Substitutions in a minibinder against a Leuconostoc HxlR-family regulator

The target is an HxlR-family transcriptional regulator from Leuconostoc.

Target sequence: MVTNTITIADNLCPATEFLKLFKGKWTVVILSEIQAGNNHYGKLMAHIPDINSRSLAIRLRELESLDIITRNVISEKPLQVAYDLTNKGSKLKVVFDNMKDWYNQFQL

Starting binder sequence: SELERILRIARRGPEGIDEAMALILARFFAGLEKLHPVQEAEDQEDEGTDPEEKRRYARERRELEAILILDIMVMARLVAMANQ

The two are predicted to dock like this:
């Protein structure tokens, strides 16, 4: 087990990584739509209000680079791509939901 | 500071830790709401965007992210205190 001093020094690095996972505006809704089976680009565009194609492309690339989702090419002509949650992505969604539930529980 | 006040509340005991966590989560989510418009502005940047405007948004994003990182570090501290 790491000492409190080492834990404090180590917390900066994990905190920056934690923020990368939680800072995206559409992260939770993208994960929710993929879990619901709306896991193709066109369905994501249709089901996420106020997102444009550039923002969605940027967010999907970021989530893939963080190992939160996987990008699976279904066919190349025509190009068809599906996205799926990784184990890390599923756990991230649960953490996000629990944080929101925890906050809402104590607002009263 | 507000973070110092939150940590003082947490030192009151288990009920204090619960209150402190609610306060830091409220602060964190409010910070995300401030960050999101800056992220969206940066998402829309292209080669025609004024370079000084690009630098201004990047600076603002980094400042907001630094605050959010502190919030996360306080959350981690509260979790550690709860496990003692």
């Amino acid at each position: 087990m790491v000492t409190n001093t080492i834990t404090i020094a180590d917390n900066l690095c994990p905190a920056t990584e934690f923020l990368k996972l939680f800072k995206g505006k559409w992260t939770v809704v993208i994960l929710s739509e993929i879990q619901a089976g709306n896991n193709h680009y066109g369905k994501l565009m249709a089901h996420i209000p106020d997102i444009n194609s550039r923002s969605l492309a940027i967010r999907l690339r970021e989530l893939e680079s963080l190992d939160i989702i996987t990008r699976n090419v279904i066919s190349e002509k025509p190009l068809q791509v599906a996205y799926d949650l990784t184990n890390k992505g599923s756990k991230l969604k649960v953490v996000f939901d629990n944080m929101k539930d925890w906050y809402n529980q104590f607002q009263l | 500071s507000e973070l110092e006040r939150i940590l003082r509340i947490a030192r009151r005991g288990p009920e204090g830790i619960d209150e402190a966590m609610a306060l830091i989560l409220a602060r964190f989510f409010a910070g995300l709401e401030k960050l999101h418009p800056v992220q969206e502005a940066e998402d829309q940047e292209d080669e025609g965007t004024d370079p000084e405007e690009k630098r201004r948004y990047a600076r603002e994003r980094r400042e907001l992210e630094a605050i959010l990182i502190l919030d996360i570090m306080v959350m981690a501290r509260l979790v550690a205190m709860a496990n003692q």

All structures and effects described here are predictions from a structural model, plausible but not verified by experiment.

Step 1. Following H36M, the binder is predicted to bind far more weakly than its parent, the best design so far, which here is the starting sequence. H36, on binder helix 2, hydrogen bonds to the backbone of target K23 and rests against target K25. With methionine there, the model finds no reliable placement for the binder. Methionine lacks the polar ring of histidine, so the missing hydrogen bond is a likely cause. The parent keeps H36.

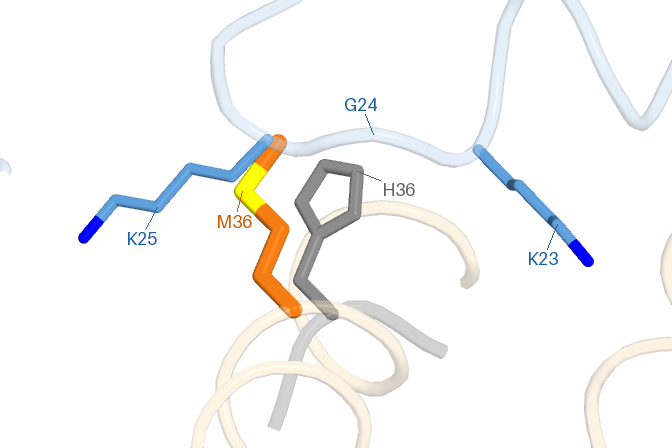
H36M beside target K23, G24 and K25, with the old side chain in gray, the new one in orange and target residues in blue. These views use one predicted model apiece and draw its polar contacts as dashes; the text follows the consensus of the predictions, so the two can differ.

Step 2. Once L32P is made, the predicted interaction is severely undermined. Binder L32 lies against target K23, whereas the proline variant cannot be docked with any certainty. Proline has no backbone N-H to donate within a helix, and it probably distorts helix 2, which supplies most of the binding surface. Leucine stays.

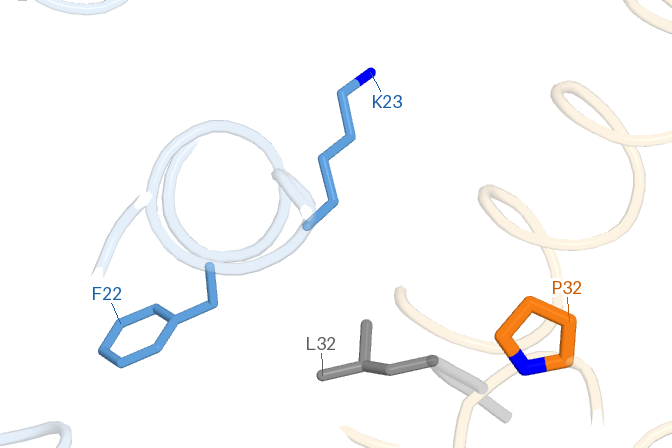
L32P near target F22 and K23, with the variant superimposed on the earlier design's pose.

Step 3. The A66P variant is expected to gain affinity. Neither alanine nor proline at this helix 3 position keeps contact with the target, but helix 2 settles differently. Binder H36 moves its hydrogen bond from the backbone of target K23 to that of F22, and binder H36 and Q39 now lie against K23. Binder L32 leaves K23, and binder E40 loses its salt bridge to target K25. The benefit is presumably indirect, and these exchanges do not clearly explain it. A66P is carried forward.

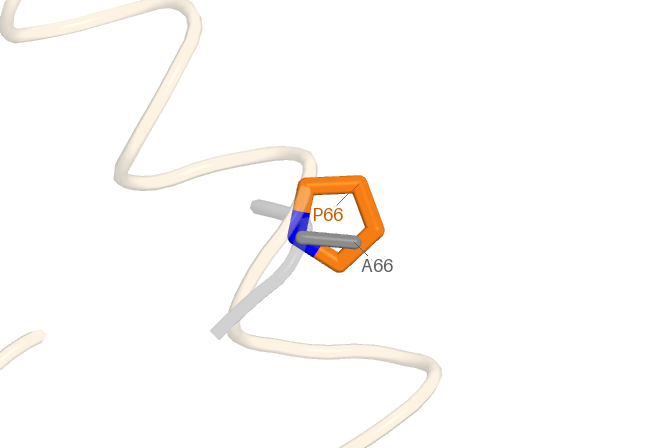
A66P, with no target residue near enough to be drawn.

Step 4. Modeling suggests that, upon D18R, the binder gains affinity. This helix 2 position leans on target W102 with either side chain, although arginine reverses the charge and offers a longer chain that may suit the aromatic ring better. Elsewhere, binder Q44 gains a hydrogen bond to target N52, and binder R61 no longer sits near the similarly charged target K23. Relief of that repulsion may contribute. The parent now carries A66P+D18R.

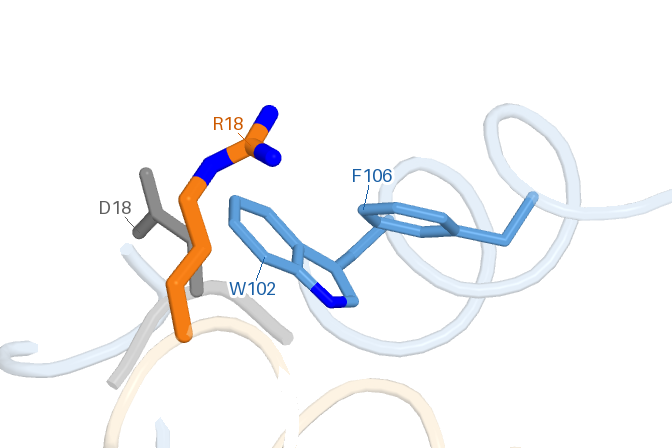
D18R beside target W102 and F106.

Step 5. The K54R variant is set against the parent, and its predicted binding is about the same. Binder position 54, on helix 3, makes no lasting contact with the target as either residue, and the charge is conserved. The hydrogen bond from binder Q44 to target N52 disappears at no evident cost, which suggests that it matters little. The substitution is not kept.

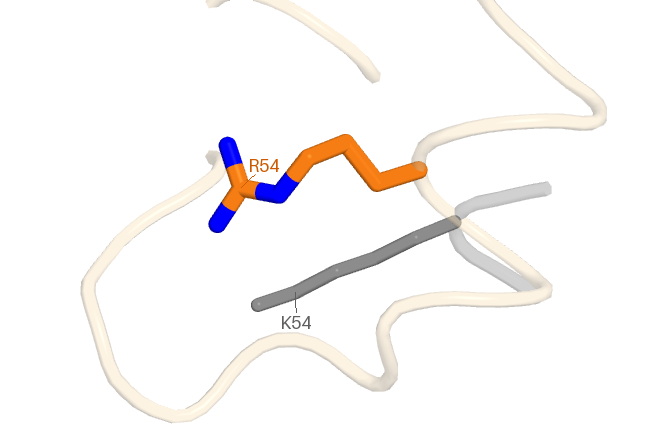
K54R on the binder, with no target residue within drawing range.

Step 6. With L35W in place, the binder plausibly binds much worse, according to the model. L35, on helix 2, touches target K23, while tryptophan also reaches target L19 and F22. Binder F28 picks up target F22 too, but binder H36 exchanges its packing on target K23 for G24, and binder E40 loses a hydrogen bond to target W26. The bulky ring probably pushes its neighbors out of position, so a wider contact need not be a better fit. L35 is retained.

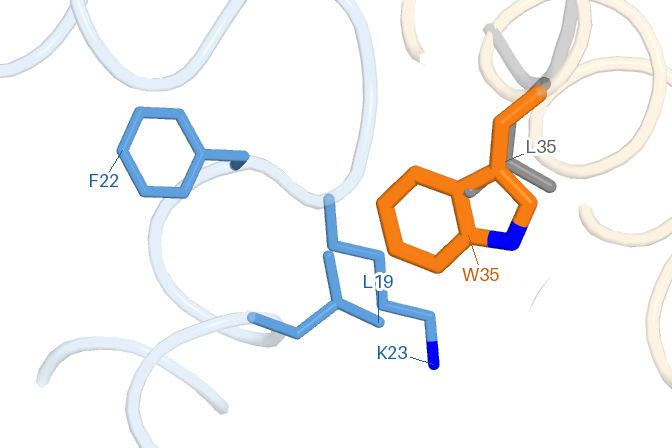
L35W with target L19, F22 and K23.

Step 7. Following L32I, the binder is predicted to bind more weakly. In the current parent, binder L32 packs against target F96. Isoleucine meets target F22 instead, as do binder F28 and F29, while F29 loses F96 and the Q44 bond to target N52 goes. Isoleucine is just as hydrophobic as leucine but branches closer to the backbone, so shape is the likely problem. The parent is unchanged.

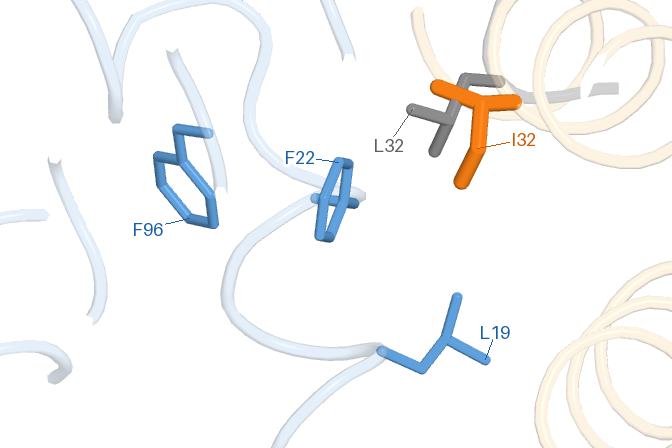
L32I among target L19, F22 and F96.

Step 8. Once A10G is made, the predicted interaction is essentially preserved. Position 10 belongs to binder helix 1 and has no sustained target contact before or after. Binder A76 gains a contact with target A9, and the bond between binder Q44 and target N52 again lapses. Glycine usually destabilizes a helix, but no penalty to binding appears here. With nothing gained, alanine stays.

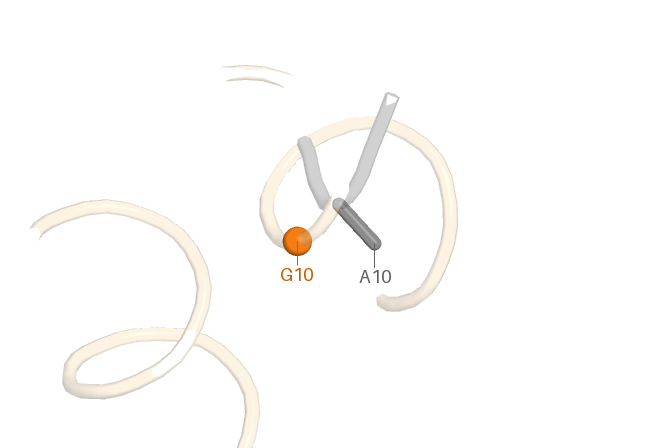
A10G, too far from the target for any of its residues to be drawn.

Step 9. The M73V variant is expected to keep the affinity of the parent. On binder helix 3, both methionine and valine only graze target A15, and no other contacts change. So marginal a contact probably leaves little to choose between a long hydrophobic side chain and a short one. M73 is kept.

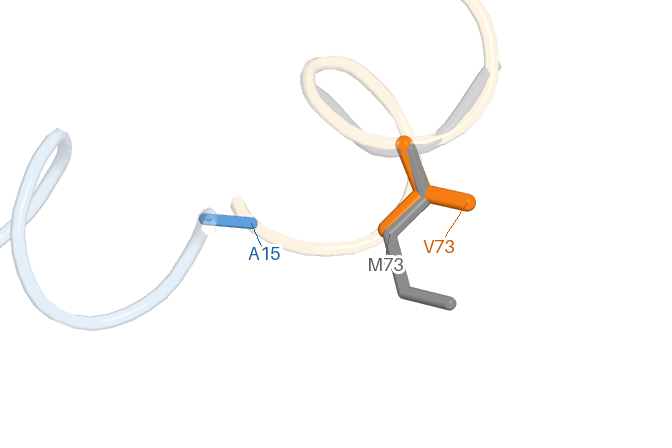
M73V next to target A15.

Step 10. Modeling suggests that, upon F29W, the binder loses affinity. From helix 2, binder F29 nestles among target F96, M99, K100 and Y103. Tryptophan gives up this whole patch and turns to target F22, which binder F28 also meets. Binder I69 loses target T16, and binder Q44 loses target N52. The larger ring apparently does not fit where phenylalanine does, and the substitution is dropped.

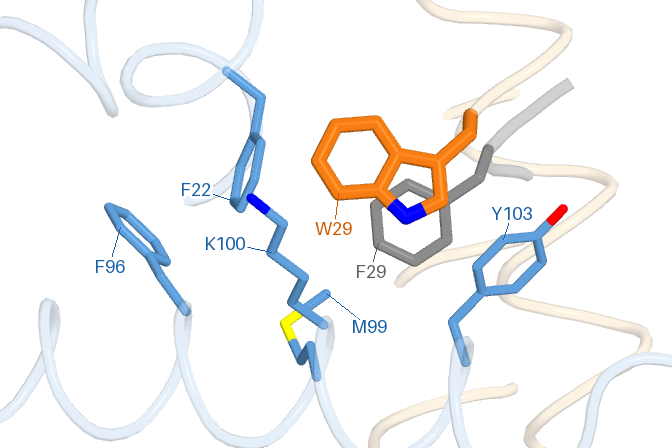
F29W with target F22, F96, M99, K100 and Y103.

Step 11. The H36W variant is set against the parent, and its predicted binding is inferior. Tryptophan, which also has a ring N-H, preserves the hydrogen bond from binder position 36 to the backbone of target F22. It still touches target K25 but trades K23 for G24. Further along the helix, binder F28 gains target F22, while binder F29 comes away from target F96, M99 and K100. The extra bulk seems to disturb the seating of helix 2, so histidine remains.

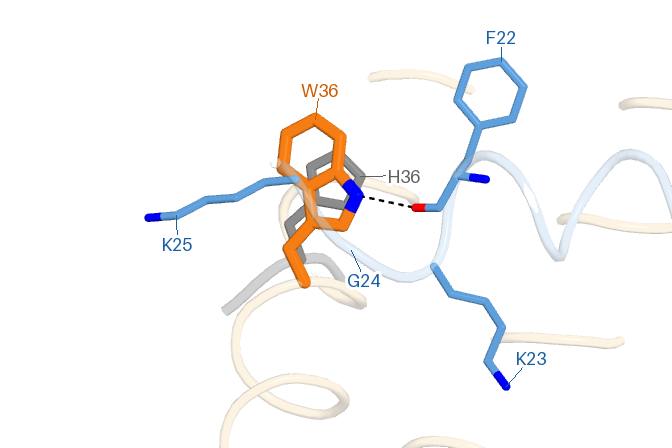
H36W against target F22, K23, G24 and K25.

Step 12. With H36A in place, the model indicates that the binder plausibly binds far worse. Alanine loses both the hydrogen bond to target F22 and the packing on target K23 and K25. Binder F28 gains target F22, but binder F29 loses target F96 and K100, and binder E40 loses its bond to target W26. Taken with methionine and tryptophan, this suggests that position 36 needs a hydrogen-bonding ring, preferably a small one. H36 is kept.

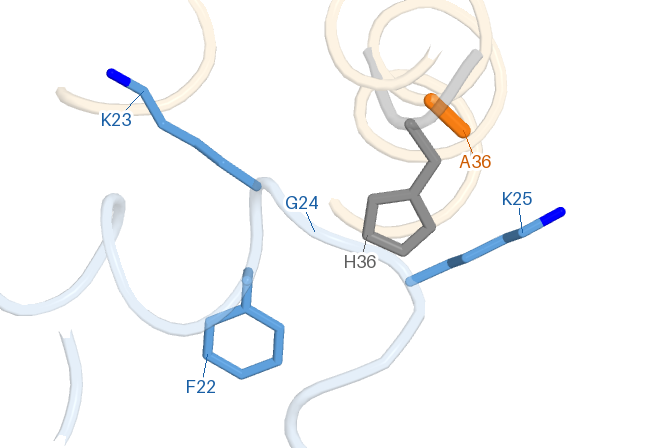
H36A facing target F22, K23, G24 and K25.

Step 13. Following Q39N, the binder is predicted to bind much more weakly. Q39, on helix 2, lies against target K23. Asparagine keeps that contact and adds a hydrogen bond to the K23 backbone, while binder E40 swaps its bond to target W26 for a salt bridge with target K25. The shorter amide may draw the helix into a poorer position, although the contacts alone hardly account for so large a loss. Glutamine stays.

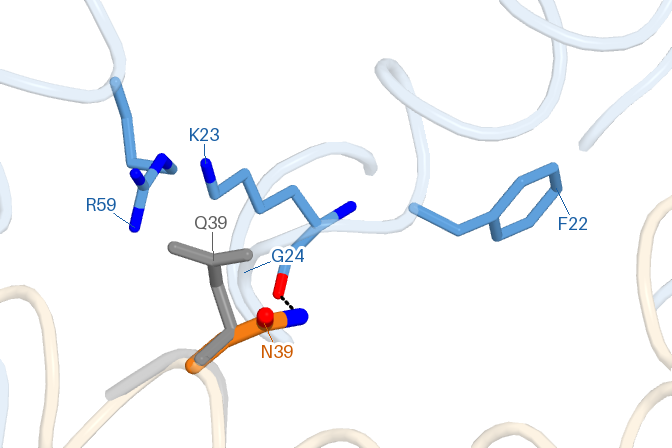
Q39N with target F22, K23, G24 and R59.

Step 14. Once F29L is made, the predicted interaction is undermined. Leucine keeps target Y103 but loses the contacts that binder F29 makes with target F96, M99 and K100. Binder F28 gains target F22, binder M75 leaves target M99, and the Q44 bond to target N52 is lost. Since both leucine and tryptophan do worse, this patch appears to suit the size and flat shape of phenylalanine, which is retained.

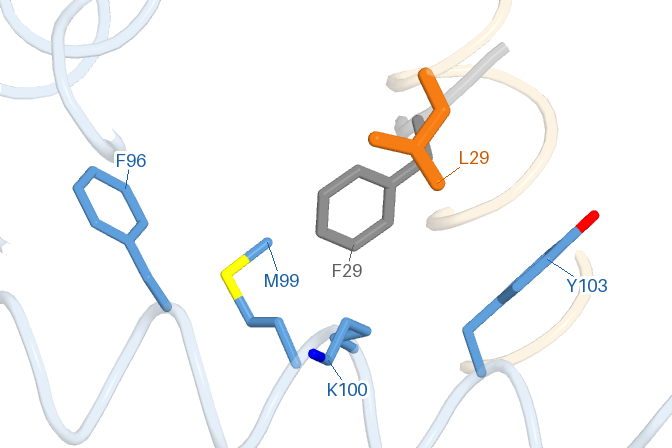
F29L at target F96, M99, K100 and Y103.

Step 15. The D43Y variant is expected to lose a great deal of affinity. Near the end of helix 2, binder D43 forms a salt bridge with target R59, touches target I58 and makes a backbone hydrogen bond with target R54. Tyrosine merely rests against R59. Binder E40 takes over the salt bridge, but binder E45 loses its backbone bond to target R54, and binder H36 slips off target K23. This basic patch probably prefers a compact acid to a large neutral ring, and D43 stays.

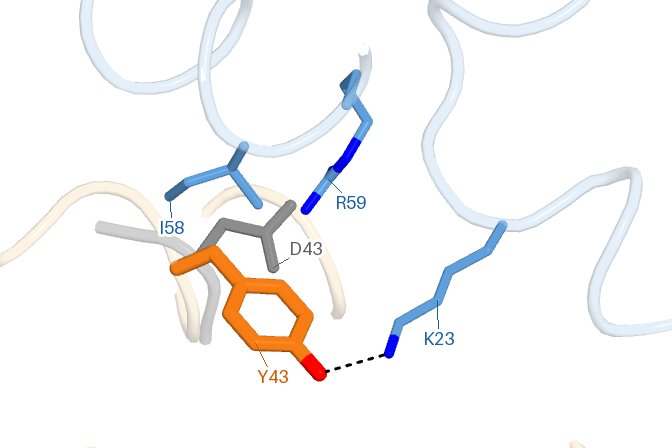
D43Y near target K23, I58 and R59.

Step 16. Modeling suggests that, upon M75S, the binder gains affinity. M75, on helix 3, touches target M99, whereas the small, polar serine has no persistent target contact. Elsewhere, binder Q39 gains a hydrogen bond to target K23. Removing the methionine may give the binder room to settle, though the contacts do not establish this. M75S is carried forward.

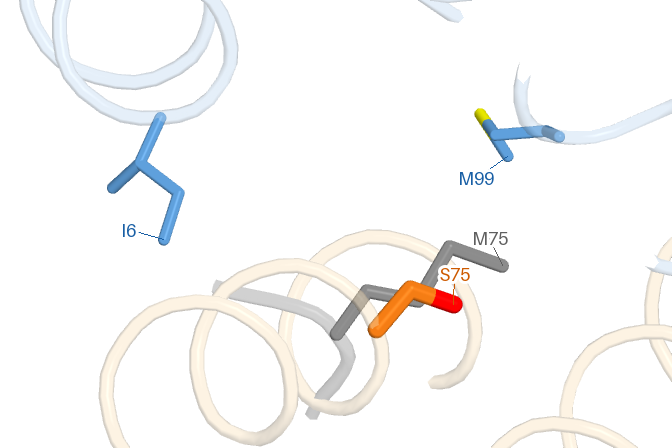
M75S with target I6 and M99.

The best design overall is A66P+D18R+M75S, and its predicted binding is far better than that of the starting binder, with a confidently modeled interface. None of the substituted residues is among its steady target contacts, so they probably act indirectly.

Final binder sequence: SELERILRIARRGPEGIREAMALILARFFAGLEKLHPVQEAEDQEDEGTDPEEKRRYARERRELEPILILDIMVSARLVAMANQ

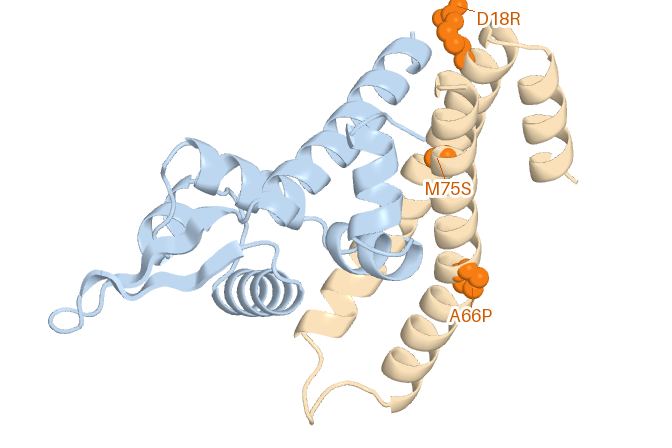
The whole final complex, with the target in pale blue, the binder in pale orange and the side chains that differ from the start as orange spheres.

For this target, the predictions favor an intact helix 2 that is hydrophobic along one stretch and polar along the next. The hydrophobic stretch needs phenylalanine at binder position 29, against target F96, M99, K100 and Y103, and leucine at 32, against F96. Binder M21, A22, L25, A26 and F28 extend this surface over target M99, W102, Y103 and F106, and binder L68, I69 and I72 on helix 3 meet target L19 and its neighbors, although no step varies these residues.

Around target K23, the predictions favor leucine at binder position 35, histidine at 36 to bond with the target F22 backbone, and the full length of glutamine at 39. They also favor aspartate at 43, paired with target R59. The hydrogen bond from binder E40 to target W26 looks worth preserving, since each variant that loses it fares much worse, though other contacts change with it.

The predictions argue against proline at binder position 32, tryptophan at 29, 35 or 36, and replacing the polar groups at 36 and 43 with ones that cannot keep their bonds. Even the conservative substitutions L32I and Q39N are costly, and new packing of binder F28 on target F22 appears only in variants that do worse. The modeled gains come from changes at the edge of the interface or outside it that leave its central side chains in place.